Minibinder design against a PAS domain S-box protein from a Gammaproteobacteria bacterium

Target sequence: MNYSQEFENISDLIHNASVGIHFVNSDGIIIYANSTELEMLGYTEGEYIGHHTSEFQLEDHILCDMMTRLGQQETLKNYPAKVKAKQGVKYVLFNSTAYFKDEKFVHTRCFAADIYKPVYDAFVSHSEYFK

Starting binder: MSDSDDNDEELEFLEEYIDELLKNAKELIKEVKKSGDELLPQLADFIFNILMGIVLAFKEEGQDERAEKLLKKLAKFPEYFDEEEKEFFESLKQ

Here is the predicted structure of the unmutated complex.
Amino acid sequence: MNYSQEFENISDLIHNASVGIHFVNSDGIIIYANSTELEMLGYTEGEYIGHHTSEFQLEDHILCDMMTRLGQQETLKNYPAKVKAKQGVKYVLFNSTAYFKDEKFVHTRCFAADIYKPVYDAFVSHSEYFK
Amino acid sequence: MSDSDDNDEELEFLEEYIDELLKNAKELIKEVKKSGDELLPQLADFIFNILMGIVLAFKEEGQDERAEKLLKKLAKFPEYFDEEEKEFFESLKQ
């Protein structure tokens, strides 16, 4: 088995996935974003990576709720939020987990989809089916 | 009339998005079988959740044929849906 090729394949799948992916560290700083996330939100790497995630969250209470639950090792599934994209507000669905090492929060692993308003509303209306 | 035209453009966007998501999900499943990586299964699960949201949006917009077509495609991947979602699949077939 060629482990180097396996890592390259997995890295490519993550970087070029059809949904956005980003990681946020314990200081609230975005430390990674895949190409789809950057294209979805309209930011360059320099505008997004290295910045505090609060700069891009429209609703501070939603960001606070997400980070609190992730810090408690909860998984967020089908979590709706509004984010500040360069061209305006986007309706985004998040699935997020947190990576812990030695019982300390290291960073999030956030999947994000720019979903069109009727799809967003469908998730909100039927949330009991998408946990 | 303008509402109808807006819906047609939105439906075309959704169909293109569906195609992209399905292609990506199939690629991910192929690599999941080769790897013990935990991120790829989680990513595939998220993509299938989005596709289910699109099924529901189609149903709510009266696009029953599009909803049924997509649901049939999703039914080929039962391992990515829990029991509540599988029961929901069955309810939508009728």

All structures and binding outcomes here are computed predictions, not measurements.

1. E10L replaces Glu10 in binder helix 1, which hydrogen-bonds to and packs against target Tyr116. The predicted consequence is weaker binding than the template (the best design so far, initially the starting binder). Leucine only grazes target Pro118, and its inability to hydrogen-bond may explain the loss.

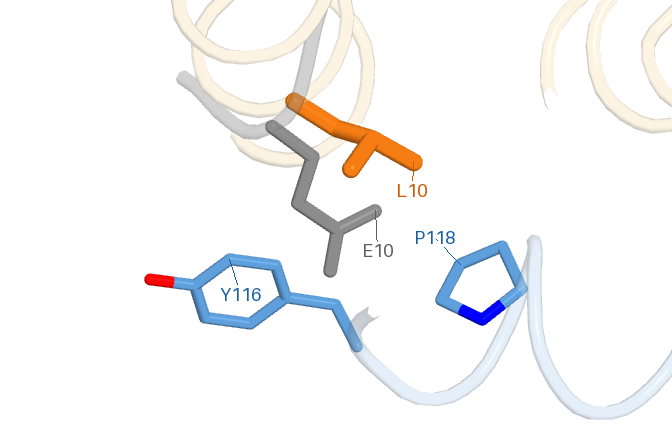
E10L near target Tyr116 and Pro118, with the old side chain gray, the new one orange and target residues blue. Each close-up shows one of several predicted models, with close polar atoms joined by dashes; the description keeps to bonds found in a majority of the models.

2. S35E changes a binder loop serine that hydrogen-bonds to target Glu6. Against the template, it likely loses on predicted binding. Glu35 rests on target Ile10, while binder Glu20, Asn24 and Leu43 lose contacts with target Ser18 and Ile21. The longer side chain may unsettle the fit.

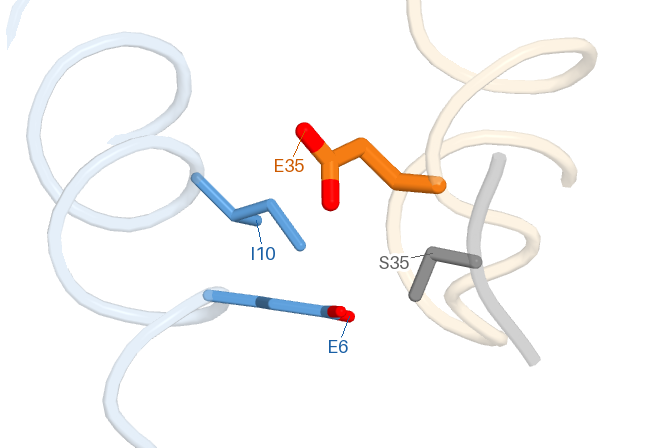
S35E with target Glu6 and Ile10.

3. E31S shortens a helix 1 residue lying against target Leu13. Carrying it, the binder is expected to bind like the template. Serine just brushes target Asn9 and Leu13, suggesting that glutamate's packing adds little.

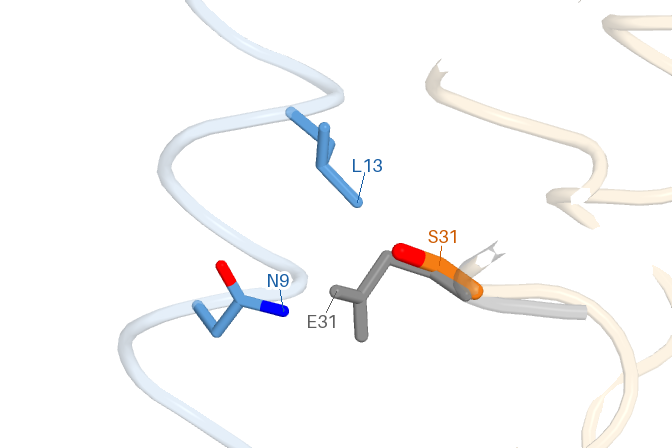
E31S with target Asn9 and Leu13.

4. L43Q alters helix 2, where Leu43 packs against target Ala17, Ile21 and Phe111. The prediction flags a possible affinity loss. Glutamine keeps Ala17 and Phe111 and trades Ile21 for Val19, while binder Glu20 and Asn24 lose contacts at target Ala17 and Ser18. A polar amide probably suits this hydrophobic patch poorly.

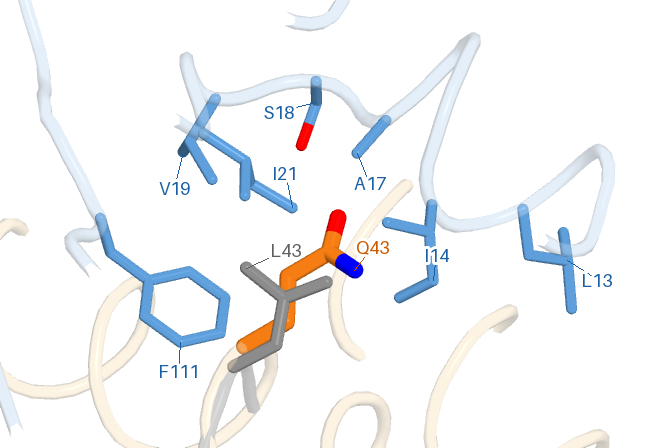
L43Q amid target residues including Ala17, Val19, Ile21 and Phe111.

5. G53P replaces a helix 2 glycine in light contact with target Val119, Ala122, Phe123 and Phe130. Modelled binding afterwards is greatly reduced, and the variant cannot be placed reliably on the target. Proline lacks the backbone NH a helix needs, so it may distort the helix as well as crowd this close approach.

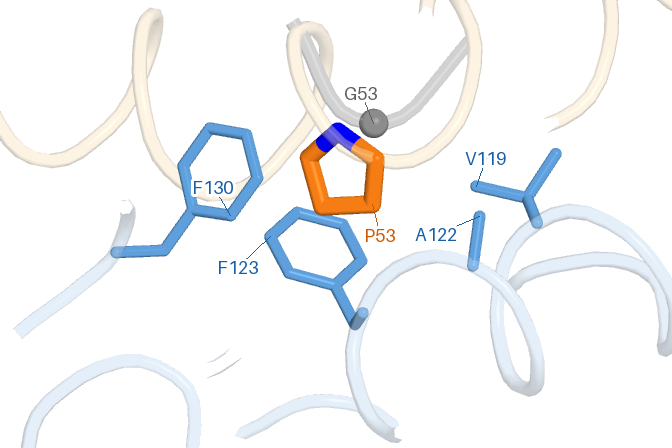
G53P laid onto the earlier design's pose, near target Val119, Ala122, Phe123 and Phe130.

6. E84D shortens a helix 4 glutamate that skims target Glu128, Tyr129 and Lys131. The computed consequence is preserved binding. Aspartate makes no lasting contact, but there was apparently little to lose.

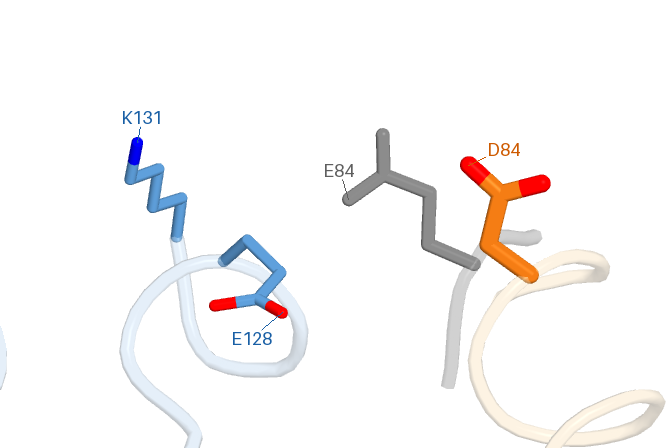
E84D with target Glu128 and Lys131.

7. S35D returns to the loop serine bonded to target Glu6. It likely ties with the template on predicted binding. Asp35 has no stable target partner, while binder Asp37 gains a salt bridge to target Arg109. Either the serine's bond is dispensable or the new bridge compensates.

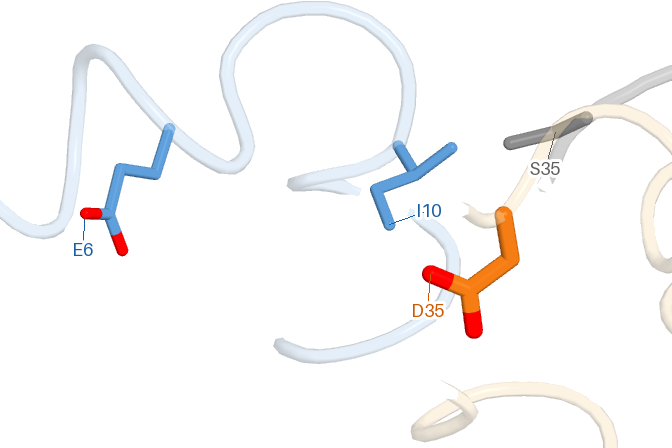
S35D with target Glu6 and Ile10.

8. E38Q neutralizes a helix 2 glutamate that forms a salt bridge with target Arg109. This variant is expected to bind about as well as the template. Gln38 makes no persistent contact, so the bridge seems to contribute little, as is common for solvent-exposed charge pairs.

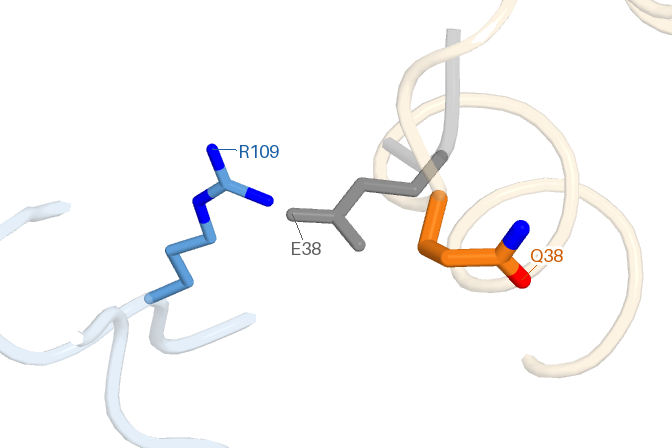
E38Q with target Arg109.

9. L21S replaces a helix 1 leucine that lightly touches target Ser18 and Val19. The prediction flags a large affinity loss. Serine loses touch with the target, and Ser18 loses its packing with binder Glu20 and its hydrogen bonds with binder Asn24. Leucine's bulk may hold helix 1 in position against this target loop.

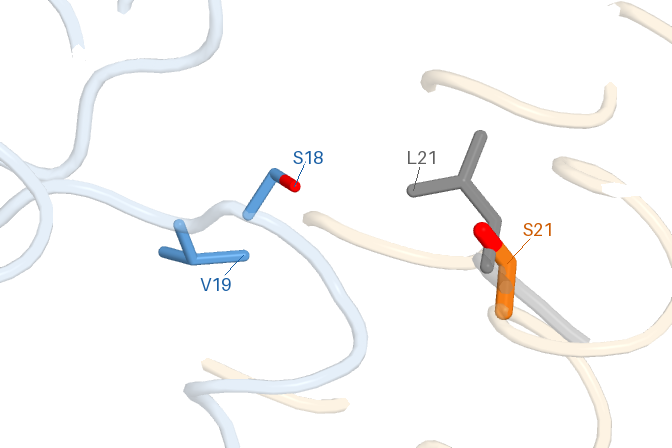
L21S with target Ser18 and Val19.

10. N7L changes a helix 1 asparagine with no regular target contact. Modelled binding is essentially unchanged. Leucine finds no partner either, so the added hydrophobic surface presumably goes unused.

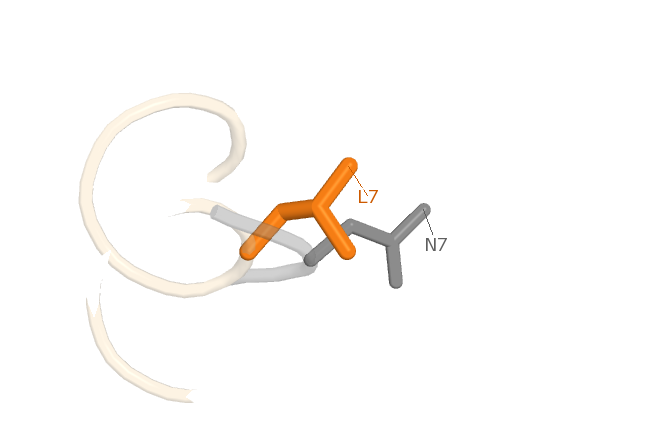
N7L, with no target residue close enough to draw.

11. S35K puts a positive charge in place of the loop serine bonded to target Glu6. The predicted consequence is much weaker binding. Lysine forms no steady contact, even with Glu6, and the binder shifts: its Leu21 meets target Ala17, while its Glu20 and Asn24 lose contacts with target Ser18. Taken with Glu and Asp, this suggests that position 35 tolerates short side chains better than long ones of either charge.

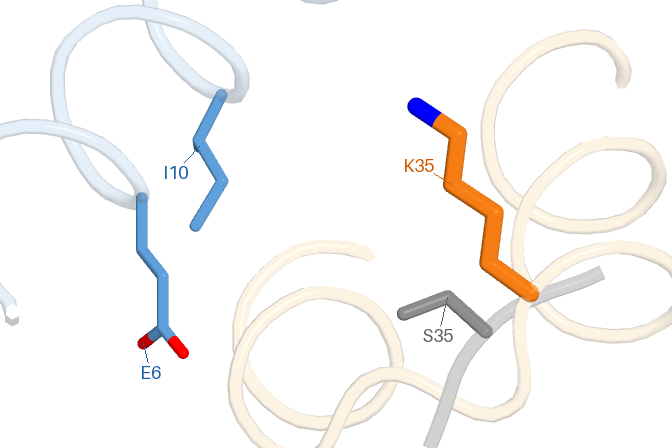
S35K with target Glu6 and Ile10.

12. Y17T replaces a helix 1 tyrosine that grazes target Ser18, Ala113 and Asp114. Against the template, it likely loses on predicted binding. Threonine falls short of the target, and binder Glu20 stops packing on Ser18. The ring may fill useful space, and β-branched threonine is also less suited to a helix.

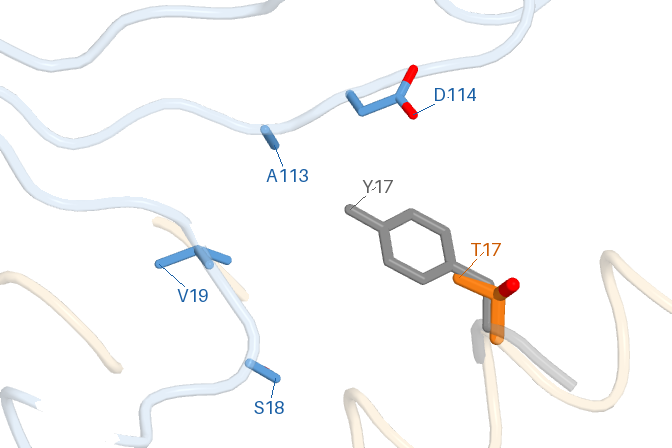
Y17T with target Ser18, Val19, Ala113 and Asp114.

13. L56M changes a helix 2 leucine nestled against target Ala122, His126 and Phe130. Carrying it, the binder is expected to match the template. Methionine keeps the same partners, although binder Asn49 loses its hydrogen bond to target Asn78. Either hydrophobic side chain appears to fit.

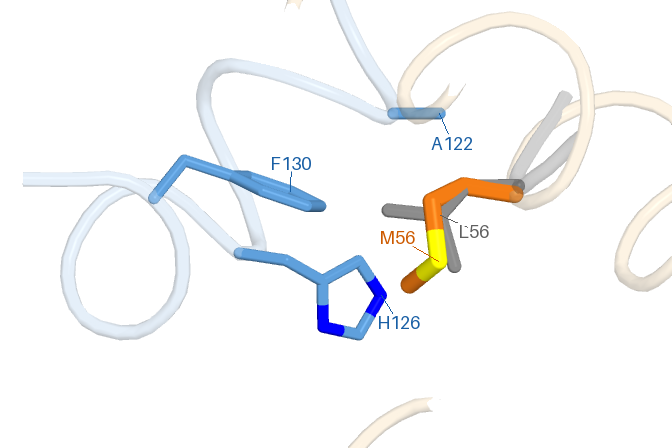
L56M with target Ala122, His126 and Phe130.

14. E60Y replaces a helix 2 glutamate hydrogen-bonded to target His126. The prediction flags a possible no-op for affinity. Tyrosine keeps the bond and packs against the histidine, and binder Glu27 reaches target Leu13. The extra contact may only offset giving up the carboxylate.

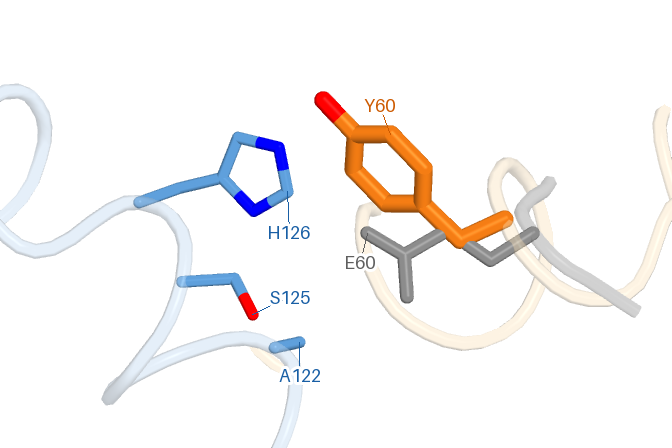
E60Y with target Ala122, Ser125 and His126.

15. E60D shortens the same partner of target His126. Modelled binding is improved, tentatively, and this variant becomes the template. Aspartate both bonds to and packs against His126. Elsewhere, binder Tyr17 gains a hydrogen bond to the backbone of target Asp114 and packs on Tyr116, while binder Ile50 reaches target Ile115. Since tyrosine also packed on His126, the benefit more plausibly comes from a short acid letting the binder settle closer.

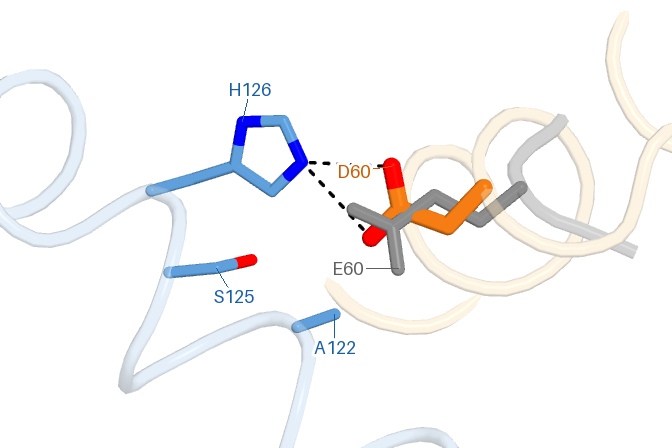
E60D with target Ala122, Ser125 and His126.

16. F88W enlarges a helix 4 ring resting on target Tyr129. The computed consequence is preserved binding relative to the E60D template. Tryptophan rests on the same tyrosine, and its extra area apparently adds nothing.

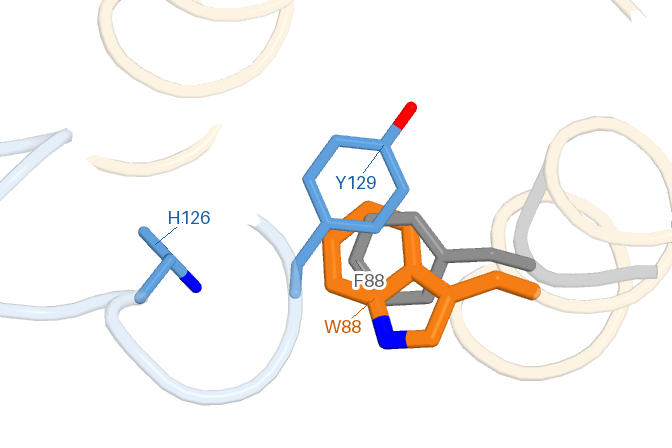
F88W with target His126 and Tyr129.

17. E85K reverses the charge of a helix 4 residue that packs against target Tyr129. It likely wins on predicted binding, making E60D/E85K the template. Lysine only brushes Tyr129. Binder Glu31 gains a hydrogen bond to target Asn9, while binder Leu28 and Asp60 stop packing on target Leu13 and His126, respectively. These contacts do not clearly explain the gain, though reduced repulsion between two acidic proteins might.

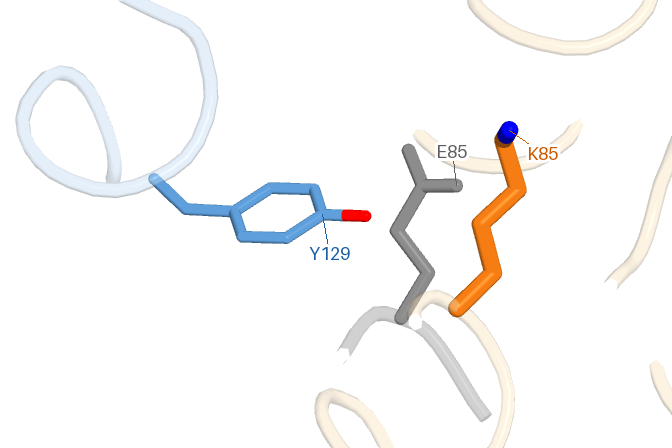
E85K with target Tyr129.

18. I50A trims a helix 2 isoleucine packed against target Ala113 and Ile115. This variant is expected to bind far worse than the template. Alanine merely grazes target Phe123, and binder Tyr17 loses its packing on target Tyr116. Binder Leu39 gains contact with target Arg109, but this probably cannot offset a cavity in the hydrophobic center of the interface.

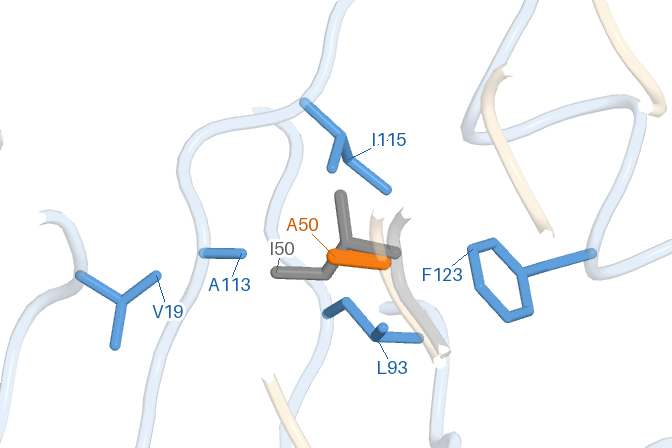
I50A with target Val19, Leu93, Ala113, Ile115 and Phe123.

19. N49S shortens a helix 2 asparagine that hydrogen-bonds to and packs against target Asn78. The prediction flags little or no affinity change. Serine keeps the bond without the packing, so a small polar group seems sufficient.

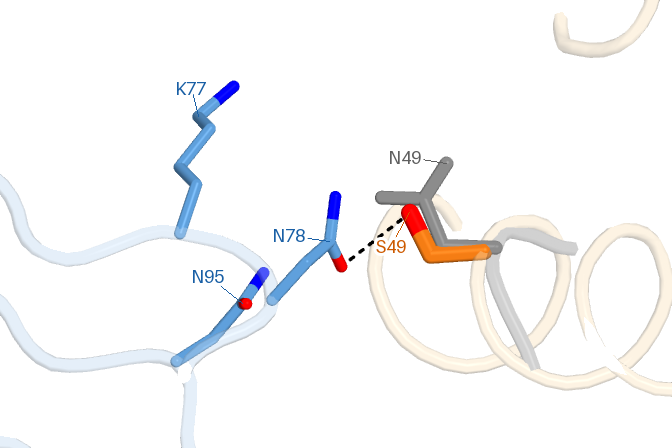
N49S with target Lys77, Asn78 and Asn95.

The best design overall is E60D/E85K, which has a confidently modelled interface and is predicted to bind far better than the starting binder.

Final sequence: MSDSDDNDEELEFLEEYIDELLKNAKELIKEVKKSGDELLPQLADFIFNILMGIVLAFKDEGQDERAEKLLKKLAKFPEYFDEEKKEFFESLKQ

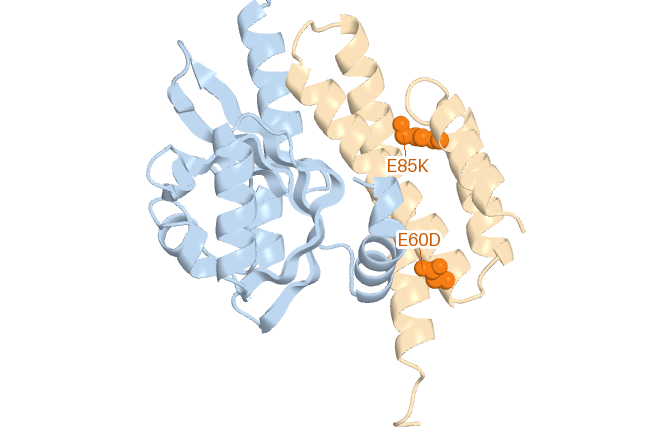
The final complex, with the target pale blue, the binder pale orange and the side chains that differ from the start as orange spheres.

The predictions favor a hydrophobic helix 2 face against the target's strands. Binder Leu43 on target Ile21 and Phe111, and binder Ile50 on target Ala113 and Ile115, appear to need bulky nonpolar side chains. Binder Phe46 covers the surface between them, though it is untested. In helix 1, the predictions favor keeping Glu10, the Tyr17 ring and Leu21, which seems to support binder Asn24 against target Ser18.

Toward the edges, they favor aspartate at binder position 60, facing target His126, and lysine at 85, near target Tyr129. Position 49 accepts either asparagine or serine, 56 leucine or methionine, and 88 phenylalanine or tryptophan, while 7, 31, 38 and 84 tolerate the replacements tried. They disfavor proline at 53, long charged side chains at 35, a polar residue at 43, and shrinking 17, 21 or 50, even where the original side chain touches the target only lightly.